# Shaping a minibinder for a Rhodospirillales thioesterase

The target is a thioesterase from Rhodospirillales, a type of enzyme that hydrolyzes thioester bonds. Its binding site consists mainly of β-strands, bordered by loops and helices, and mixes nonpolar and charged side chains.

Target sequence: MSQPMNEQSPTIDTTRAETFRHWTPVTLRFSDQDSMGHINNVSYGAFVEAGRNAFVTQYLKPDTHPGIDFVLARVTIDFRAEMHYPGTIDVGTCIKRIGNSSITIGTGIFKDGVLHATAESTNVFIDLGTRKSCPVPADIRSELERLLIEAAGV

Starting binder: MLELSDFSDEEAFDIFQDVINDVLDDDDPAYMRYELIDALADFTDYYNNEEAAEIVEDAIDKAKEMGPDDFRDFARKQVDKVVEIVRADAERR

Predicted complex (target, then binder):
Amino acid sequence: MSQPMNEQSPTIDTTRAETFRHWTPVTLRFSDQDSMGHINNVSYGAFVEAGRNAFVTQYLKPDTHPGIDFVLARVTIDFRAEMHYPGTIDVGTCIKRIGNSSITIGTGIFKDGVLHATAESTNVFIDLGTRKSCPVPADIRSELERLLIEAAGV
Amino acid sequence: MLELSDFSDEEAFDIFQDVINDVLDDDDPAYMRYELIDALADFTDYYNNEEAAEIVEDAIDKAKEMGPDDFRDFARKQVDKVVEIVRADAERR
Repeated sequence: MSQPMNEQSPTIDTTRAETFRHWTPVTLRFSDQDSMGHINNVSYGAFVEAGRNAFVTQYLKPDTHPGIDFVLARVTIDFRAEMHYPGTIDVGTCIKRIGNSSITIGTGIFKDGVLHATAESTNVFIDLGTRKSCPVPADIRSELERLLIEAAGV
Repeated sequence: MLELSDFSDEEAFDIFQDVINDVLDDDDPAYMRYELIDALADFTDYYNNEEAAEIVEDAIDKAKEMGPDDFRDFARKQVDKVVEIVRADAERR
């Protein structure tokens, strides 16, 4: 007897480069290495941040959304393969989920087409005046919904 | 951009609660099931609340055998309990 298929929901696969439409190139620095010659785990956090910031700032801008900011509530990073200096990495960023006030952002870190890490971050829109969460602004939500459909259709 | 360390513990509580409620209200039951455990674990760990953490562990064990429909009703009750316990403890700190 086959089990119901609804117990697994593979929607967005951040291990595949084809999932991503937003790409941020990052040049590796000599100081990103640990003493063993591998890119250190702390540097992966910075790479994820670079992709996330480049993605979010395309939509959330001070002049169009005054008094609204964006909080990183959680980030997880899965290290998949050792990475080495020198070179340039390609940081892919996508939307995975849109809640009322929060969004989930997915990240894939690639060097020369090889996956080295994936990440997932939970981000919350904040009203700076109240310092409380606020709904995702309607214009941003519309754009993110389009991006979510595109990422899921890959 | 901001991080949770830019907020007081009380302010962070509201942020966690909003994330948890967003997960609970998701129309996709597979996503909700998958993400809720992580969101609750992060919440109870951030506040270092052992009573709430035990409730989450027990809920995970009970939920392993539930179908998606039963899980949503069960999960809402567990979230209410966990949030109340952490809130009461956080107010005493």

This 93-residue minibinder meets the site chiefly through its N-terminal loop and first two helices. All structures here are computer models, and the effects on binding are predicted from them rather than measured. Each variant is built on and compared with the working design, the best so far.

## Leu2Val + Glu11Ala

Predicted affinity falls sharply. Binder Leu2 had packed against target Asp69 and Val71, with backbone hydrogen bonds to Phe70 and Leu72, while binder Glu11 formed a salt bridge with target Arg131. The variant has no reliable placement, and either shortened side chain could be responsible.

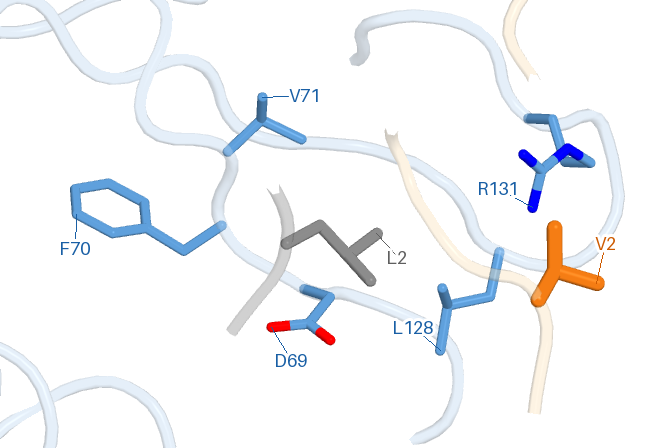
Leu2Val overlaid on the earlier pose near Asp69, Val71 and Arg131, with the old side chain gray, the new one orange and target residues blue. The close-ups each come from a single predicted structure, whose polar contacts are dashed; the text counts only contacts that most of the models share.

## Leu2Pro + Phe7Ile

This pair is computed to be highly unfavorable, and its binding geometry is uncertain. Proline lacks the backbone NH that binder Leu2 can offer the target strand. Isoleucine replaces the binder ring that lay against target Val71, Ile126 and Arg131. Both losses could matter.

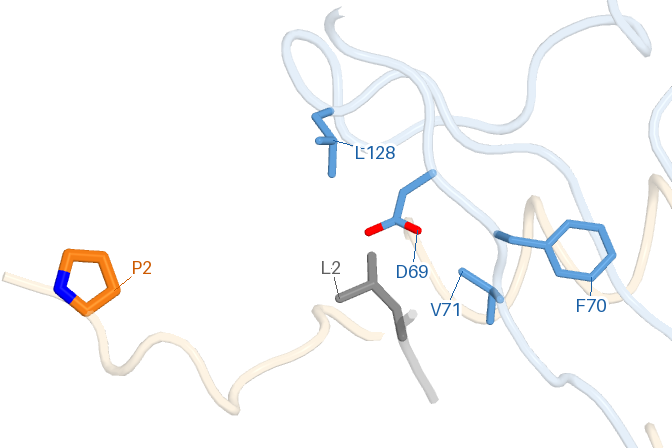
Leu2Pro overlaid on the earlier pose near target Asp69, Phe70 and Val71.

## Tyr31Ile

Predicted binding is improved, and this becomes the working design. Tyrosine, in the binder's second helix, packed against target Arg97; isoleucine also touches target Thr11. Binder Glu35 now packs against Arg97 too, although binder Asp26 loses its salt bridge there. The smaller side chain may let the helix settle more snugly.

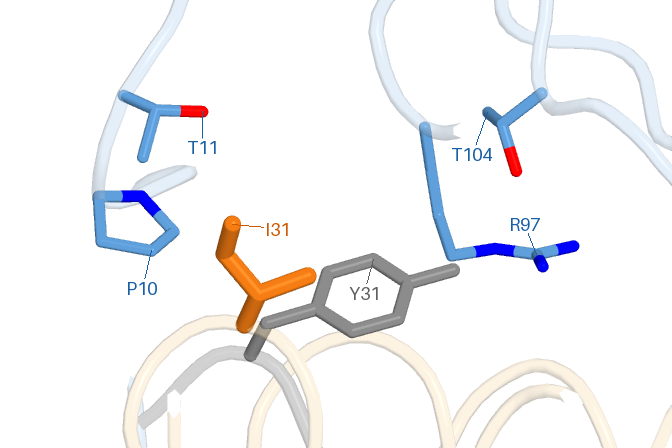
Tyr31Ile with target Pro10, Thr11 and Arg97.

## Asp6Ser + Arg33Glu

The variant ranks lower. Binder position 6 keeps its backbone hydrogen bond to target Arg131, and position 33 has no lasting target contact before or after. The contacts leave this result unexplained.

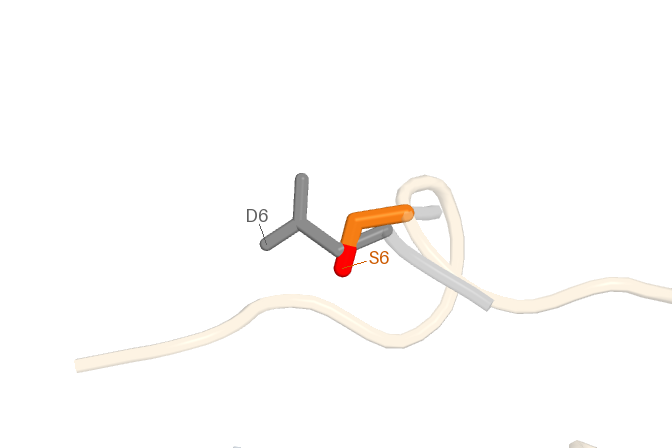
Asp6Ser, with no target residue near enough to draw.

## Glu3Trp + Arg33Ile

These changes are predicted to destabilize the complex greatly. Tryptophan removes a like-charge pairing with target Glu49 and packs against target Leu72, but binder Leu4 loses contact with target Ala73. Position 33 still makes no steady contact. The bulky ring may disturb the N-terminal loop, though its effect is not isolated.

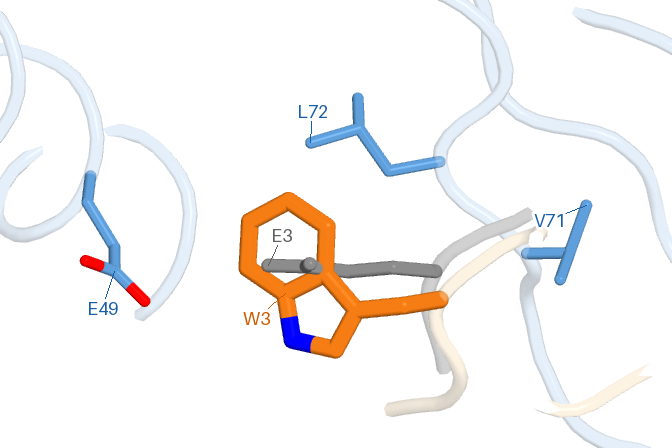
Glu3Trp with target Glu49, Val71 and Leu72.

## Asp14Asn + Ile37Arg

Predicted binding is reduced. Neutral asparagine gives up the salt bridge from the binder's first helix to target Lys132. Ile37 only grazed target Ser2 and Gln3, whereas arginine hydrogen-bonds to the backbone of target Asn6. That bond may be too little compensation for the lost charge pair.

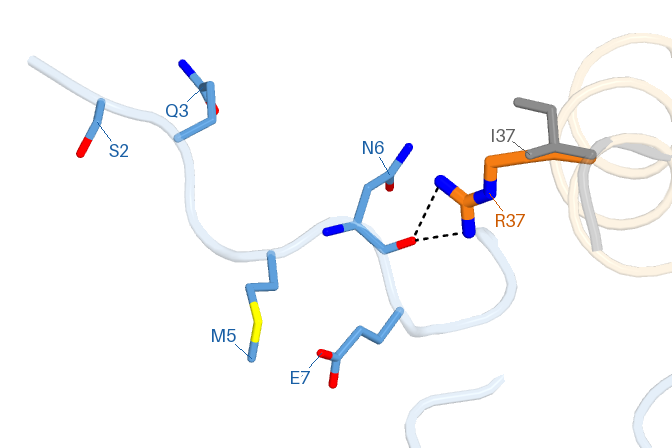
Ile37Arg with target Ser2, Gln3 and Asn6.

## Asp18Lys + Glu35Asp

Predicted affinity falls. Lysine preserves binder position 18's hydrogen bond and packing with target Ser133, but puts positive charge near target Lys132. The shorter Asp35 gains a salt bridge to target Arg97 while losing its packing there and its packing and hydrogen bond with Thr104. Either charge or reach could be the problem.

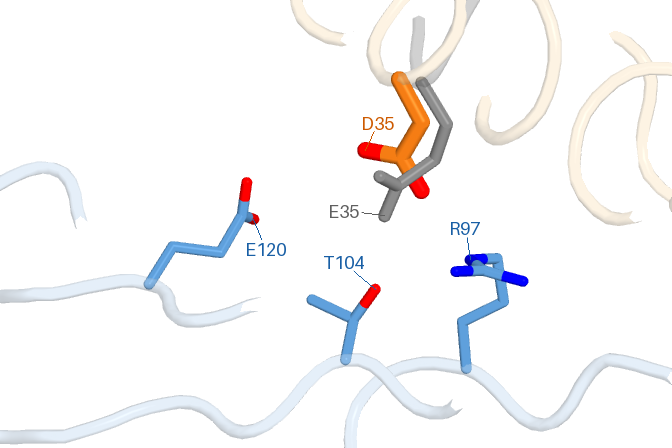
Glu35Asp with target Arg97, Thr104 and Glu120.

## Met1Ser + Asp38Glu

The pair is computed to be favorable and is carried forward. Binder Ser1 keeps contact with target Phe70 but leaves Asn53. Binder Glu38 retains the salt bridge to target Arg74 and no longer sits close to target Glu120. Less repulsion is a plausible explanation, although serine may also contribute.

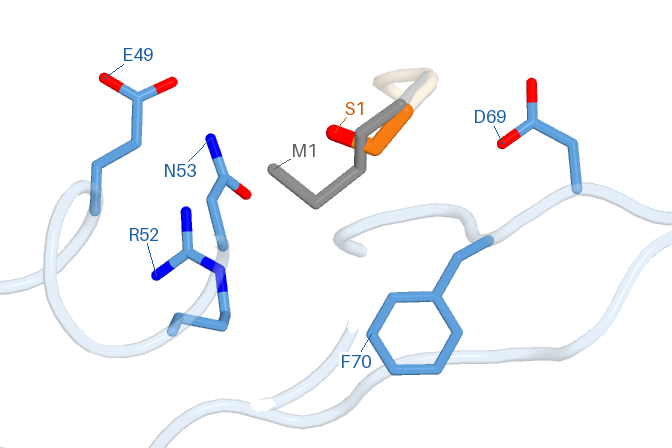
Met1Ser with target Asn53, Asp69 and Phe70.

## Glu11Ile

Predicted binding is severely reduced, and the binder cannot be placed with confidence. Isoleucine cannot form glutamate's salt bridge with target Arg131. As this change stands alone, it suggests that the charge pair helps anchor the first helix.

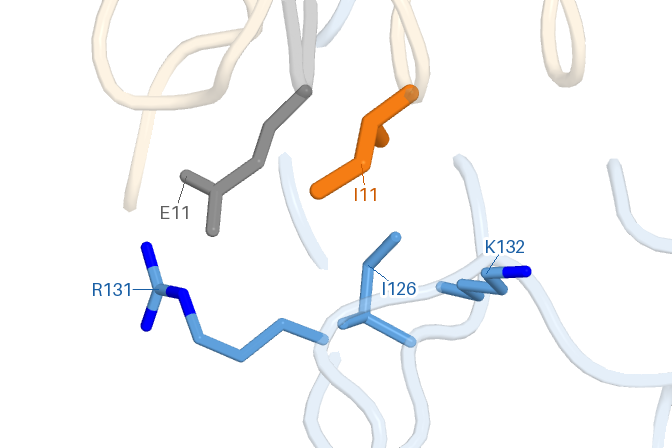
Glu11Ile with target Ile126, Arg131 and Lys132.

## Phe7Ala

The variant ranks far lower, with no dependable bound model. A methyl group cannot span target Val71, Ile126 and Arg131 as binder Phe7 does, so the loss probably reflects uncovered hydrophobic surface.

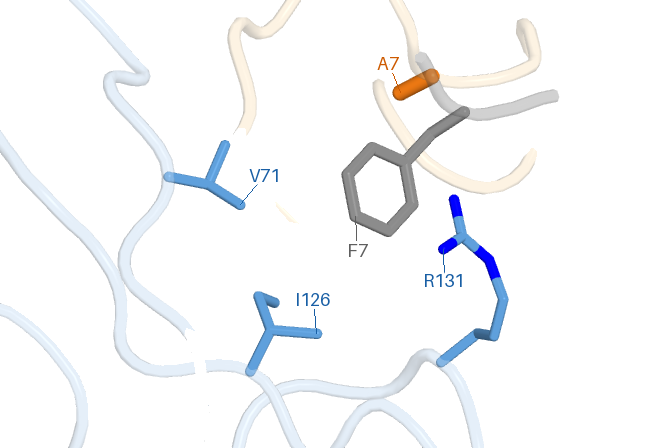
Phe7Ala with target Val71, Ile126 and Arg131.

## Ser5Asp + Ala39Asn

These changes are predicted to stabilize the complex, and both join the working design. Binder position 5 has no steady target contact in either form. Asn39 hydrogen-bonds to target Arg74, which alanine did not reach. This may outweigh the loss of binder Asp42's salt bridge to Arg74 and binder Tyr34's hydrogen bond to target Glu120, but Asp5 could help too.

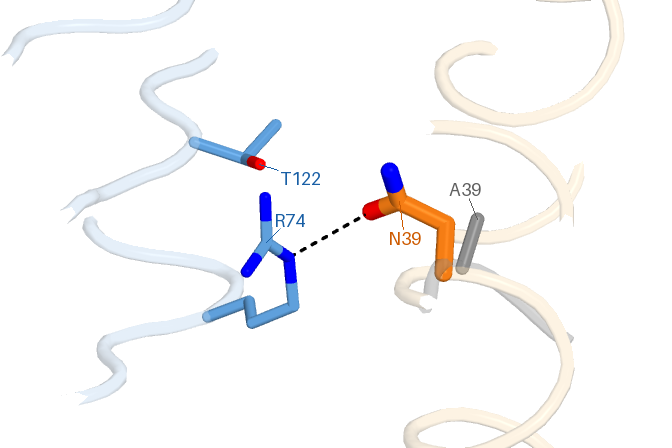
Ala39Asn with target Arg74 and Thr122.

## Val19Ala

Predicted affinity drops steeply, and the bound arrangement becomes uncertain. Binder Val19 rests against target Thr122. Removing its two methyl groups probably leaves a gap between the first helix and the sheet.

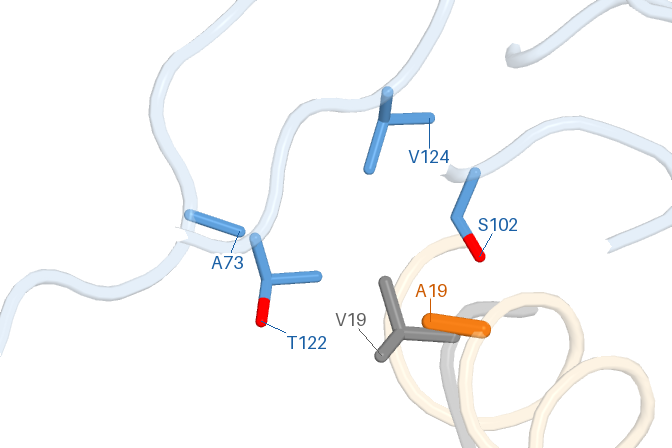
Val19Ala overlaid on the earlier pose near target Ala73, Thr122 and Val124.

## Ser1Gly + Asn39Ala

The variant ranks much lower. Binder Gly1 trades packing against target Phe70 for a backbone hydrogen bond to Asp69, and binder Ala39 loses the bond to target Arg74. This fits a useful role for Asn39, but glycine could also loosen the terminus.

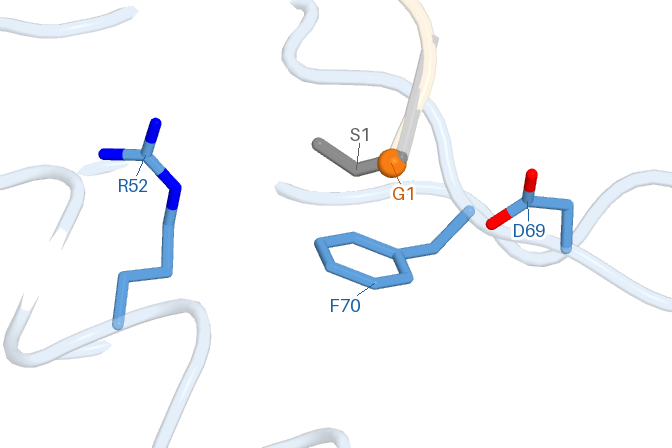
Ser1Gly with target Arg52, Asp69 and Phe70.

## Val19Tyr + Glu35Tyr

The two tyrosines are computed to be strongly unfavorable. Binder Tyr19 reaches beyond target Thr122 to Ala73 and Val124. Binder Tyr35 adds contacts with target Thr11 and Glu120, but loses glutamate's salt bridge to Arg97 and hydrogen bond to Thr104. Binder Asp42 replaces Asn39 in bonding to target Arg74. Crowding or lost polar pairing may outweigh the wider coverage.

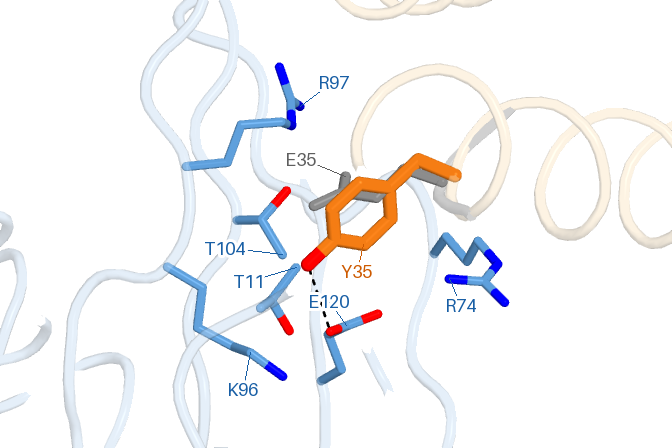
Glu35Tyr with target Thr11, Arg97, Thr104 and Glu120.

## Glu11Phe

Predicted binding is reduced. Phenylalanine packs against target Ile126 and Arg131 but forms no salt bridge. Binder Asp6, Phe7 and Ile15 also lose contacts with target Arg131, Val71 and Ile126, respectively. The ring's packing may explain why it costs less than isoleucine did.

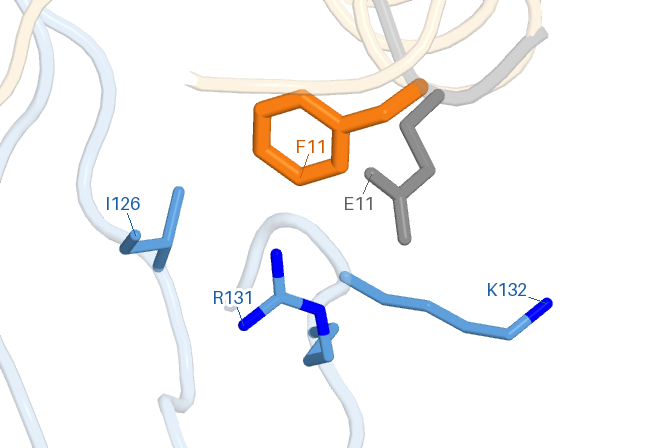
Glu11Phe with target Ile126, Arg131 and Lys132.

## The resulting design

The best design carries Met1Ser + Ser5Asp + Tyr31Ile + Asp38Glu + Ala39Asn. It ranks far above the start and has a confidently modelled interface.

Final binder: SLELDDFSDEEAFDIFQDVINDVLDDDDPAIMRYELIENLADFTDYYNNEEAAEIVEDAIDKAKEMGPDDFRDFARKQVDKVVEIVRADAERR

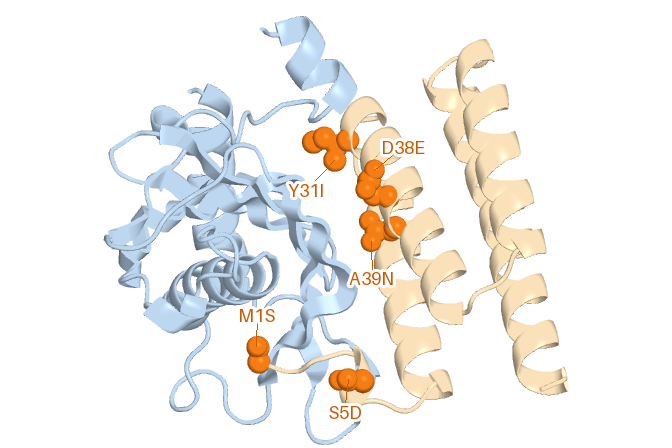
The final complex, with the target pale blue, the binder pale orange and side chains that differ from the start as orange spheres.

## What this target wants

The predictions favor a well-fitted nonpolar center: binder Phe7 and Ile15 over target Val71 and Ile126, and Val19 against Thr122. Binder Leu2 adds backbone pairing with the target strand. Two binder residues that were never varied also hold the first helix's region in the model: Ile15 through its packing, and Asp22 through hydrogen bonds to target Asn100, Ser101 and Ser102.

Around that center, they favor acidic binder side chains facing basic target ones. Glu11 with Arg131 has the clearest support. Asp14 with Lys132, Glu35 with Arg97, and Glu38 plus the neutral Asn39 with Arg74 rest on paired changes. Isoleucine is preferred to tyrosine at binder position 31, although it keeps no steady target contact in the final model.

The predictions argue against shrinking Phe7 or Val19 to alanine and against making position 11 nonpolar. They also counsel caution with proline or glycine at the N-terminus and with large rings at positions 3, 19 and 35, where added contacts came without better predicted binding.